# Mutating a minibinder against a DUF2442 domain-containing protein

Target, a DUF2442 domain-containing protein from unclassified Bacteroidota: MKNIKIEGFWNIIPKIKKISFHIKGKIQVDFEDGRSIIIPLLYFPSIKKLNTKERKKWYLFGNGFSFEDSNEVFHIEQILGNFQKYKHETK

Starting binder, 74 residues: SKEEYEKTKKEIREHVERFQELKKKPQTPEVKEEIRALKIEISLGMYFLYRNYGEDEEVYELFDEVYYLMVKAQ

Computed backbone of the complex, before any changes:
């Protein structure tokens, strides 16, 4: 079901603290509970095409994030490995 | 309050519908700026709900709906 809780976050709701691009070719997401997830940008073409200045203009978007210069929004589940929100590629 | 909750949900949904309409138009600088402003307004409304009702299952259902609709429009 698309409404299932995010695996690995039992009894807590993940909250994004900060997004950074310190590691080349990757996005780092820091959570309020102290965990960090680092994901290759190849999974996020619309982020990969943003320049350094545009990447700094991120903001929280509900339980996820977006950028001022991007037409897309990104759900927390895509960052945590639940890729059901990530399946609509193509065509 | 309940009134604020329902009002904010309605405003978010209205802004999402506007976003979807704008995405179908030629992407002129004016349209792009309106899209940028709408995303910010949506994020502020969602932040209000998250901050004040963040443990409520209905809030997460709305967030999923918003993400689906906006992603589909892209």
């Amino acid at each position: 079901m698309k409404n299932i809780k995010i695996e690995g976050f039992w009894n807590i709701i993940p909250k994004i603290k900060k997004i950074s691009f310190h590691i080349k070719g990757k996005i780092q997401v820091d959570f309020e509970d102290g965990r960090s997830i680092i994901i290759p940008l190849l999974y996020f073409p619309s982020i990969k095409k943003l320049n350094t200045k545009e990447r700094k203009k991120w903001y929280l978007f509900g339980n996820g994030f977006s950028f001022e210069d991007s037409n897309e929004v990104f759900h927390i589940e895509q960052i945590l490995g639940n890729f059901q929100k990530y399946k609509h590629e193509t065509k | 309050s309940k009134e604020e909750y329902e009002k904010t949900k309605k405003e978010i949904r209205e802004h999402v519908e506007r976003f979807q309409e704008l995405k179908k138009k030629p992407q002129t600088p004016e349209v792009k700026e309106e899209i940028r402003a709408l995303k910010i307004e949506i994020s502020l409304g969602m932040y209000f709900l998250y901050r004040n009702y963040g443990e409520d299952e209905e809030v997460y259902e709305l967030f999923d709906e918003v993400y689906y609709l906006m992603v589909k429009a892209q």

Every structure and binding effect described here was predicted by computation, not measured.

## Round 1: p.Arg36Pro, p.Phe63Met

Binder Arg36 lay in helix 2 and Phe63 in helix 3. Neither had assignable contacts, because the starting design could not be placed reliably on the target. Under the double mutation, predicted interaction was disfavoured, and the start remained the incumbent. The placement was still uncertain. Proline tends to disrupt helices, but its effect was not isolated.

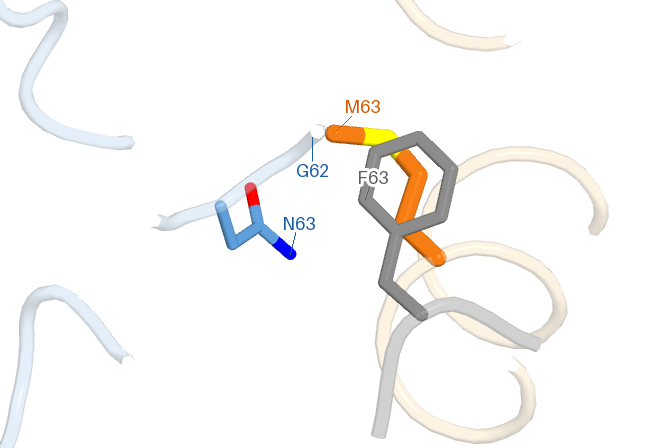
p.Phe63Met near target Gly62 and Asn63, with the old side chain gray, the new one orange and target residues blue. In every panel, a dashed line is a polar contact in that particular model; the description keeps to bonds found in a majority of the models.

## Round 2: p.Tyr67Asp

A small acid replaced Tyr67, an aromatic residue of binder helix 3 with no known partner. The mutation was annotated as roughly neutral for predicted affinity and was not kept. With neither design reliably docked, this said little about what the position needed.

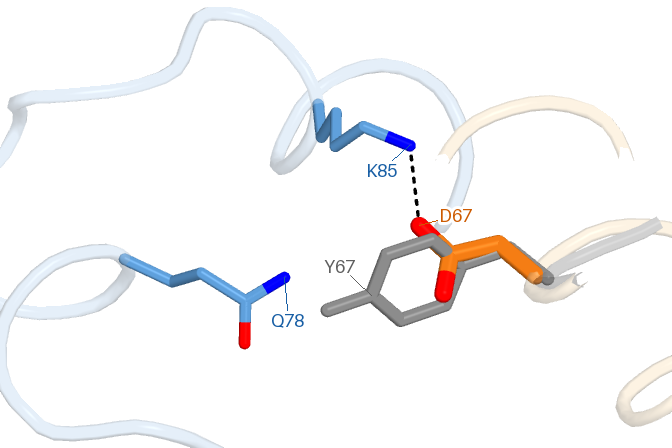
p.Tyr67Asp with target Gln78 and Lys85, the old binder superposed on the new pose.

## Round 3: p.Tyr50Phe, p.Glu55Asp, p.Met70Arg

These mutations removed a hydroxyl in binder helix 2, shortened an acid in the following loop and added a charge to helix 3. The original residues had no established contacts. The variant's predicted affinity came out behind the incumbent's. No dependable interface emerged to explain why.

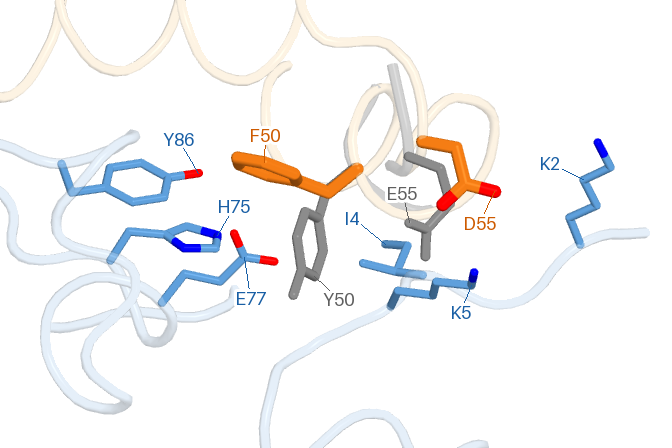
p.Tyr50Phe and p.Glu55Asp with target Lys2, Ile4, His75 and Glu77, the old binder superposed on the new pose.

## Round 4: p.Ile42Val, p.Tyr67Trp

Binder Ile42 in helix 2 was trimmed and Tyr67 in helix 3 enlarged, both still without defined partners. For this binder, modelled association was disfavoured relative to the incumbent. The docking stayed ambiguous, leaving no structural explanation.

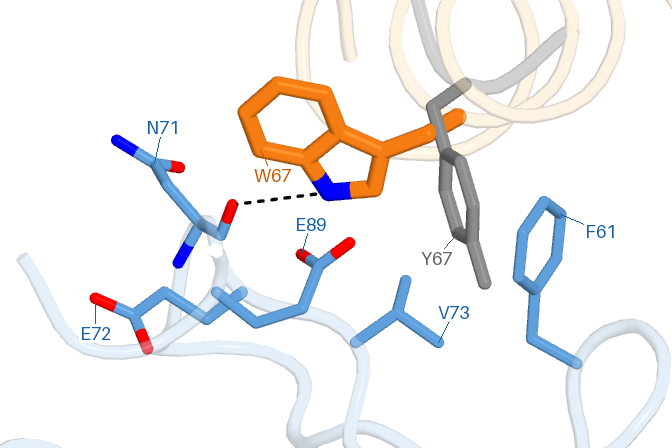
p.Tyr67Trp with target Phe61, Val73 and Glu89, the old binder superposed on the new pose.

## Round 5: p.Ile40Lys, p.Tyr60Arg, p.Val71Gln

Long polar side chains replaced binder Ile40 in helix 2 and Tyr60 and Val71 in helix 3, none of which had an identifiable contact. Under these mutations, predicted interaction was strongly favoured, and the variant became the incumbent.

The binder now had a credible position on the target. Its Lys40 packed against target Tyr59 and Glu68, forming a salt bridge with the latter. Binder Arg60 hydrogen-bonded to target Asn3 and rested on Ile13, while binder Gln71 hydrogen-bonded to target Gln78 and the Val73 backbone. Such directional interactions may have helped select one orientation, though no single mutation could be credited.

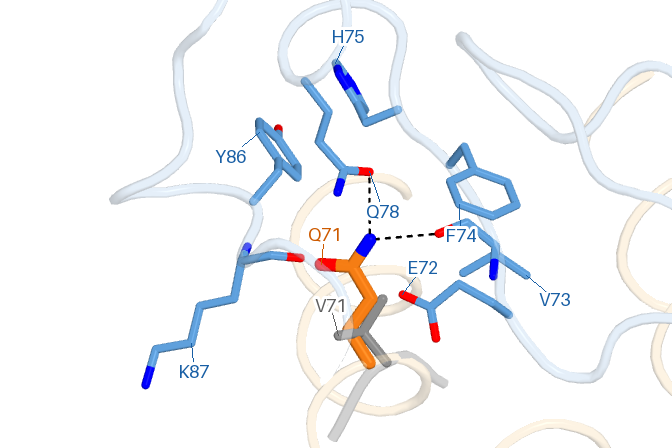
p.Val71Gln among target Val73, His75, Gln78 and Tyr86.

## Round 6: p.Lys39Arg, p.Ser43Gly

In binder helix 2, Lys39 had hydrogen-bonded to target Ser66 and the backbones of Phe67 and Ser70, and leaned on Asn71. Binder Ser43 had lain against target Tyr59 and Phe61. The pair was annotated as enhancing predicted affinity and was carried forward.

Binder Arg39 hydrogen-bonded to target Tyr59, Ser66 and the backbones of Ser70 and Asn71. Binder Gly43 made a backbone-to-backbone hydrogen bond with target Gly62. As the binder shifted, its Tyr47 met target Leu60, and its Tyr50 moved from target Lys15 to Pro14. Removing the serine side chain plausibly let the helix approach more closely, while arginine offered more hydrogen-bond donors.

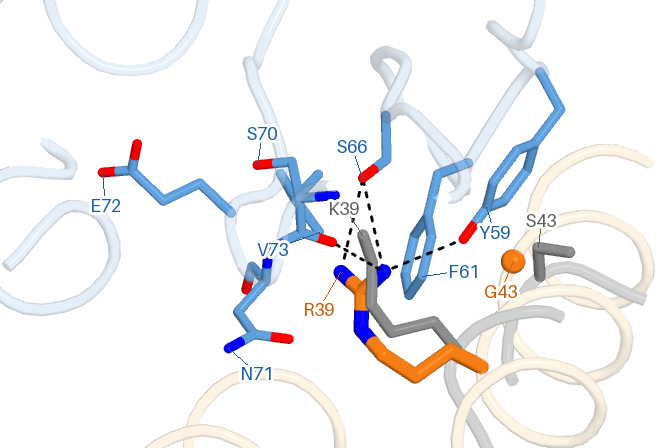
p.Lys39Arg and p.Ser43Gly with target Tyr59, Phe61, Ser66, Ser70 and Asn71.

## Round 7: p.Tyr67Met

Binder Tyr67 now lay against target Phe61, Val73, His75 and Glu89 and hydrogen-bonded to Asn63. The methionine variant came out ahead in predicted affinity and replaced the incumbent.

Binder Met67 kept target Phe61, Val73 and His75 but gave up the hydrogen bond. One helical turn away, binder Phe63 gained packing against target Phe61 and His75. A slimmer, flexible side chain probably preserved the nonpolar contact while letting that neighbouring ring settle.

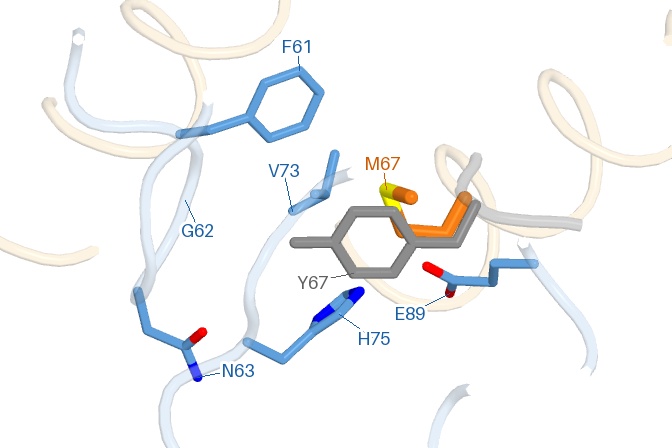
p.Tyr67Met with target Phe61, Asn63, Val73, His75 and Glu89.

## Round 8: p.Arg36Thr, p.Arg39Leu, p.Met46Val

Along binder helix 2, Arg36 had formed a salt bridge with target Glu68, Arg39 had hydrogen-bonded to target Ser66 and the Asn71 backbone, and Met46 had grazed target Gly62. For the triple variant, predicted association was heavily disfavoured relative to the incumbent.

The binder no longer docked reliably. Leucine cannot supply arginine's side-chain hydrogen bonds, and threonine and valine suit helices poorly, so several causes were possible.

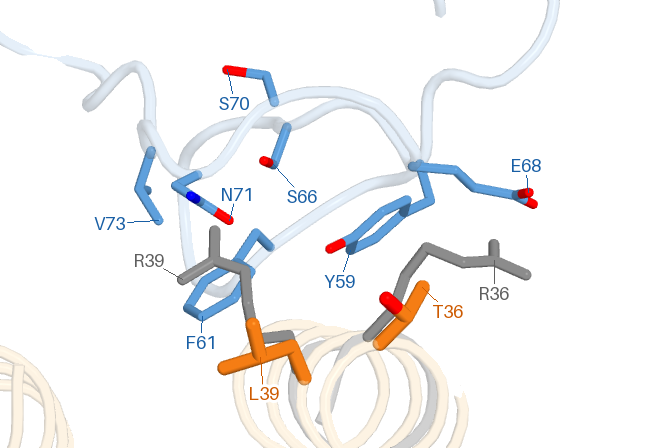
p.Arg39Leu and p.Arg36Thr with target Tyr59, Ser66, Glu68 and Asn71, the variant superposed on the earlier pose.

## Round 9: p.Lys40Glu, p.Arg51His, p.Glu57Leu

Binder Lys40 had rested on target Tyr59 and paired with Glu68. Further along helix 2, Arg51 had bridged to target Glu32 and hydrogen-bonded through its backbone to target Lys15. Binder Glu57 in helix 3 had no lasting contact. Under these mutations, modelled interaction was strongly disfavoured.

The binder docked differently, its Glu40 only brushing target Lys15 and Gly62, its His51 lying on target Ile4 and its Leu57 unengaged. Reversing the charge opposite target Glu68 was a plausible cause, though untested alone.

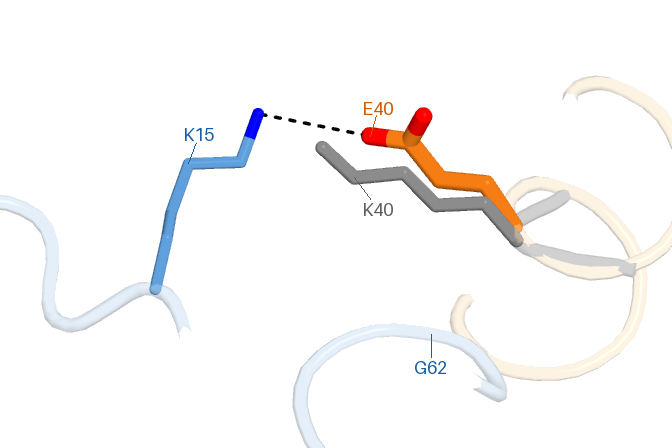
p.Lys40Glu with target Lys15 and Gly62, the old binder superposed on the new pose.

## Round 10: p.Lys40Tyr, p.Leu44Tyr, p.Glu57Asp

In the incumbent, Lys40 engaged target Tyr59 and Glu68, nearby Leu44 skimmed target Leu60, and Glu57 had no steady partner. This set was annotated as reducing predicted affinity and was dropped.

In a different orientation, binder Tyr40 lay on target Gly62, which binder Tyr44 only grazed, and binder Asp57 stayed free. Losing the salt bridge and adding bulk to this helix face may both have contributed.

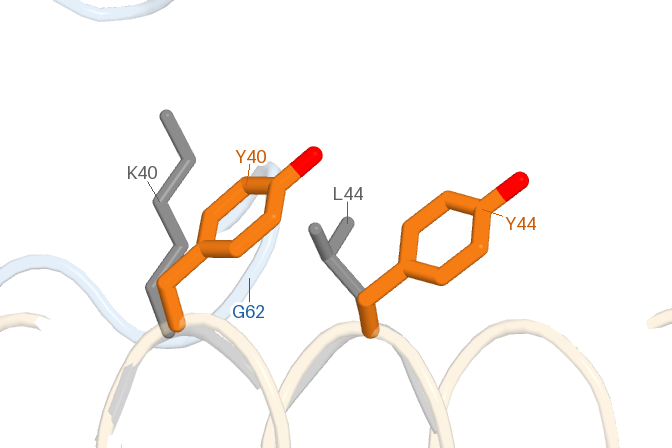
p.Lys40Tyr and p.Leu44Tyr with target Gly62, the old binder superposed on the new pose.

## Round 11: p.Arg36Lys, p.Met46Leu, p.Arg51Ser

Binder Arg36 and Arg51 had held salt bridges to target Glu68 and Glu32, respectively, while binder Met46 had hardly reached target Gly62. The variant's predicted affinity came out ahead, making it the new incumbent.

Both bridges disappeared. Binder Lys36 only brushed target Glu68 and Asp69, and binder Ser51 only brushed target Ile13 and Lys15. However, binder Leu46 packed against target Phe61, and binder Lys40 drew closer to target Glu68. Better nonpolar packing may have outweighed the lost ion pairs, but the mutations were not separated.

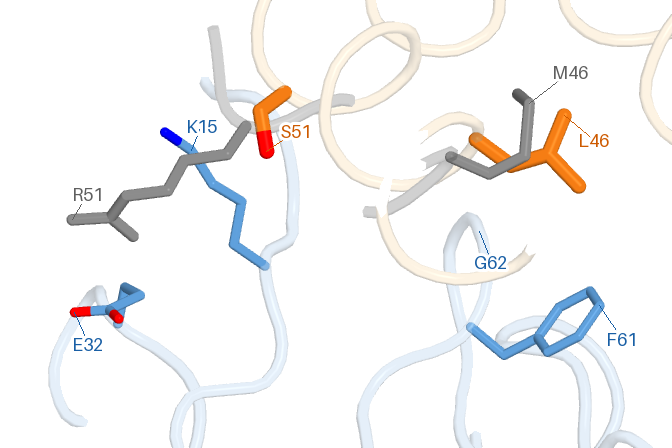
p.Arg51Ser and p.Met46Leu with target Lys15, Glu32, Phe61 and Gly62.

## Round 12: p.Glu11Lys, p.Phe63Leu

Glu11 in binder helix 1 had no persistent target contact, whereas binder Phe63 lay against target Phe61, Gly62 and His75. For this binder, computed association was strongly disfavoured relative to the incumbent.

Binder Lys11 remained unengaged, and Leu63 retained only target Gly62. Binder Arg60 also lost its salt bridge to target Glu77 and its hydrogen bond to Tyr86. These changes pointed toward the missing ring.

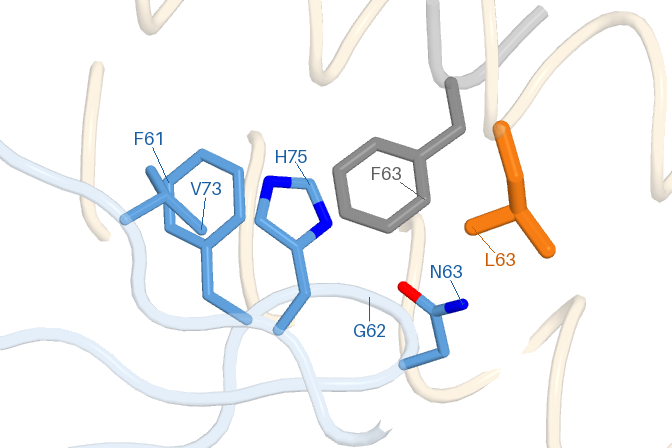
p.Phe63Leu with target Phe61, Gly62 and His75.

## Round 13: p.Phe63Leu

Here only binder Phe63, the ring against target Phe61, Gly62 and His75, was replaced. Under this single mutation, predicted interaction was sharply disfavoured.

The binder shifted, its Leu63 again reached only target Gly62, and its Arg60 again lost target Glu77 and Tyr86. This mutation therefore sufficed for a large loss. Hydrophobicity alone seemed inadequate: the site probably needed a broad aromatic face.

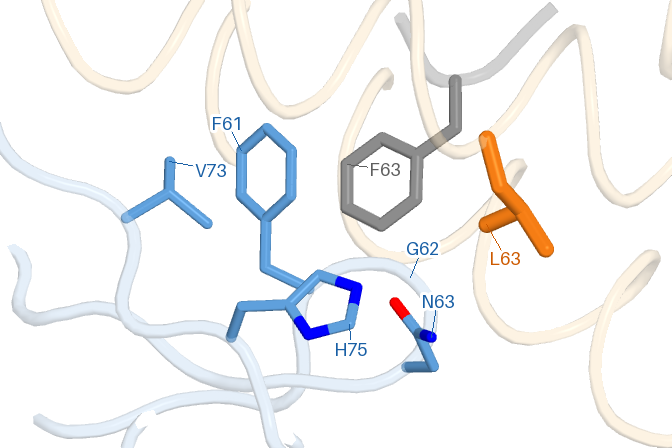
p.Phe63Leu with target Phe61, Gly62, Val73 and His75.

## Round 14: p.Met67Asp, p.Lys72Asn

In binder helix 3, Met67 had packed against target Phe61, Val73 and Glu89, while Lys72 had no stable partner. The pair was annotated as greatly reducing predicted affinity.

Binder Asp67 hydrogen-bonded to target His75 but lost methionine's packing, and binder Asn72 stayed free. A short carboxylate probably suited this partly nonpolar, partly acidic patch poorly. Aspartate had looked harmless in round 2, but that binder had no defined interface to lose.

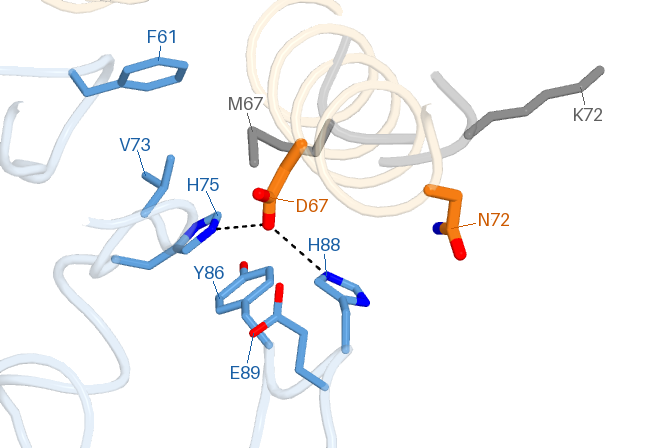
p.Met67Asp and p.Lys72Asn with target Phe61, Val73, His75 and Glu89.

## Round 15: p.Glu11Lys, p.His15Asn, p.Met67Asp

Binder Glu11 and His15 in helix 1 had no regular contacts, and Met67 covered target Phe61, Val73 and Glu89. The variant's predicted affinity came out far behind the incumbent's.

The helix 1 replacements stayed unengaged, while binder Asp67 packed against and hydrogen-bonded to target His75. That polar contact apparently could not repay the lost packing.

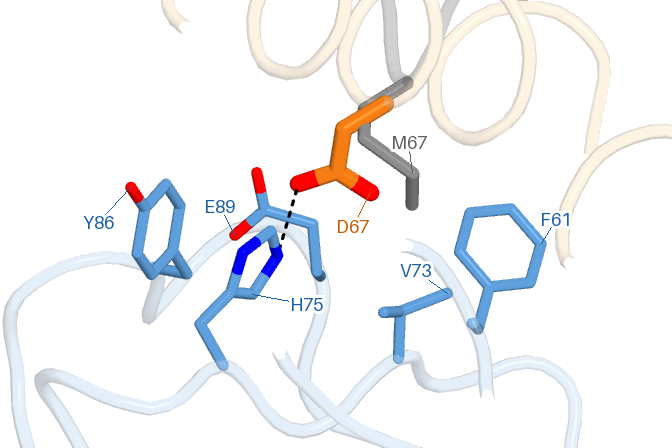
p.Met67Asp with target Phe61, Val73, His75 and Glu89.

## Round 16: p.Glu14Lys, p.Ile35Ala, p.Met67Asp

Neither binder Glu14 in helix 1 nor Ile35 in helix 2 had consistently touched the target, unlike Met67 on the target Phe61 patch. For this variant, modelled association was strongly disfavoured relative to the incumbent.

Of the new residues, only Asp67 engaged, again at target His75, and binder Met70 lost target Phe61. Large losses with different companion mutations implicated the aspartate, although it was never tested alone in the docked binder.

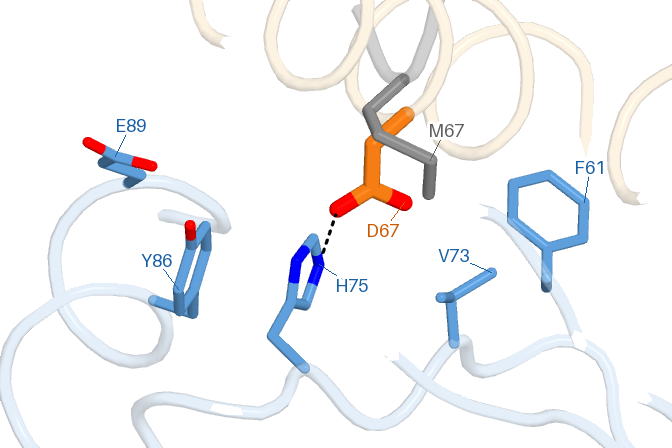
p.Met67Asp beside target Phe61, Val73, His75 and Tyr86.

## Round 17: p.Arg39Lys, p.Leu46Trp, p.Ser51Phe

Binder Arg39 had hydrogen-bonded to target Tyr59 and Ser66, Leu46 had packed against target Phe61, and Ser51 had skimmed target Ile13 and Lys15. Under these helix 2 mutations, predicted interaction was heavily disfavoured.

Binder Lys39 kept those hydrogen bonds, but Trp46 lay on target His75 instead, and binder Phe51 found no steady partner. The binder shifted, losing the bonds from its Lys40 to target Glu68 and from its Gly43 to target Gly62. Tryptophan's bulk may have displaced the helix, though this was not isolated.

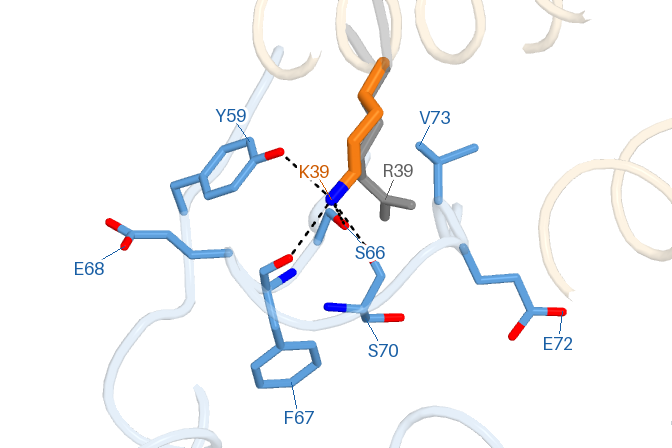
p.Arg39Lys with target Tyr59, Ser66, Phe67 and Ser70, the old binder superposed on the new pose.

## The resulting design

The best design was the round 11 incumbent, combining the mutations of rounds 5, 6, 7 and 11. It had a confidently modelled interface and far better predicted binding than the start.

Final sequence: SKEEYEKTKKEIREHVERFQELKKKPQTPEVKEEIKALRKEIGLGLYFLYSNYGEDEEVRELFDEVMYLMQKAQ

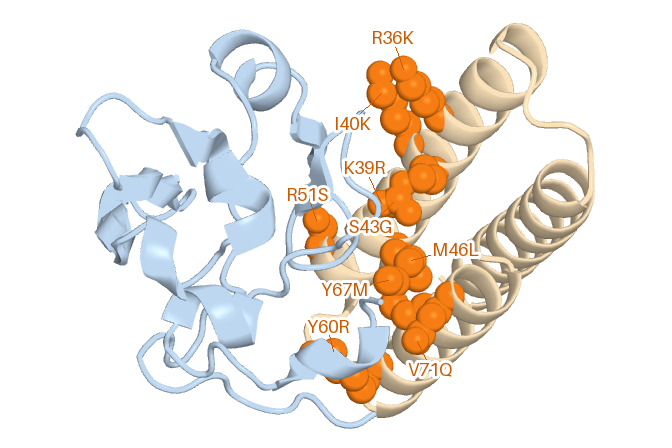
The final complex, with the target pale blue, the binder pale orange and side chains differing from the start as orange spheres.

## What this target wants from a binder

The predictions favoured a nonpolar cluster around target Phe61, built from binder Ile42, Leu46, Phe63, Met67 and Met70. The clearest preferences were an aromatic ring at binder position 63 and a flexible hydrophobic chain at 67. Binder Gly43 allowed a backbone hydrogen bond to target Gly62, while binder Tyr47 covered target Leu60 and binder Tyr50 covered target Ile13, Pro14 and Asn63.

Around this centre, the favoured design used long polar side chains, supported only by combined mutations. Binder Arg39 donated hydrogen bonds to target Tyr59 and Ser66, binder Lys40 paired with target Glu68, and binder Arg60 with target Glu77. Binder Gln71 hydrogen-bonded to the target His88 backbone. Salt bridges from binder positions 36 and 51 appeared dispensable.

The predictions argued against leucine at binder position 63 and aspartate at 67. More tentatively, they disfavoured leucine at 39, losing the positive charge at 40, and crowding helix 2 with large rings at 44 or 46.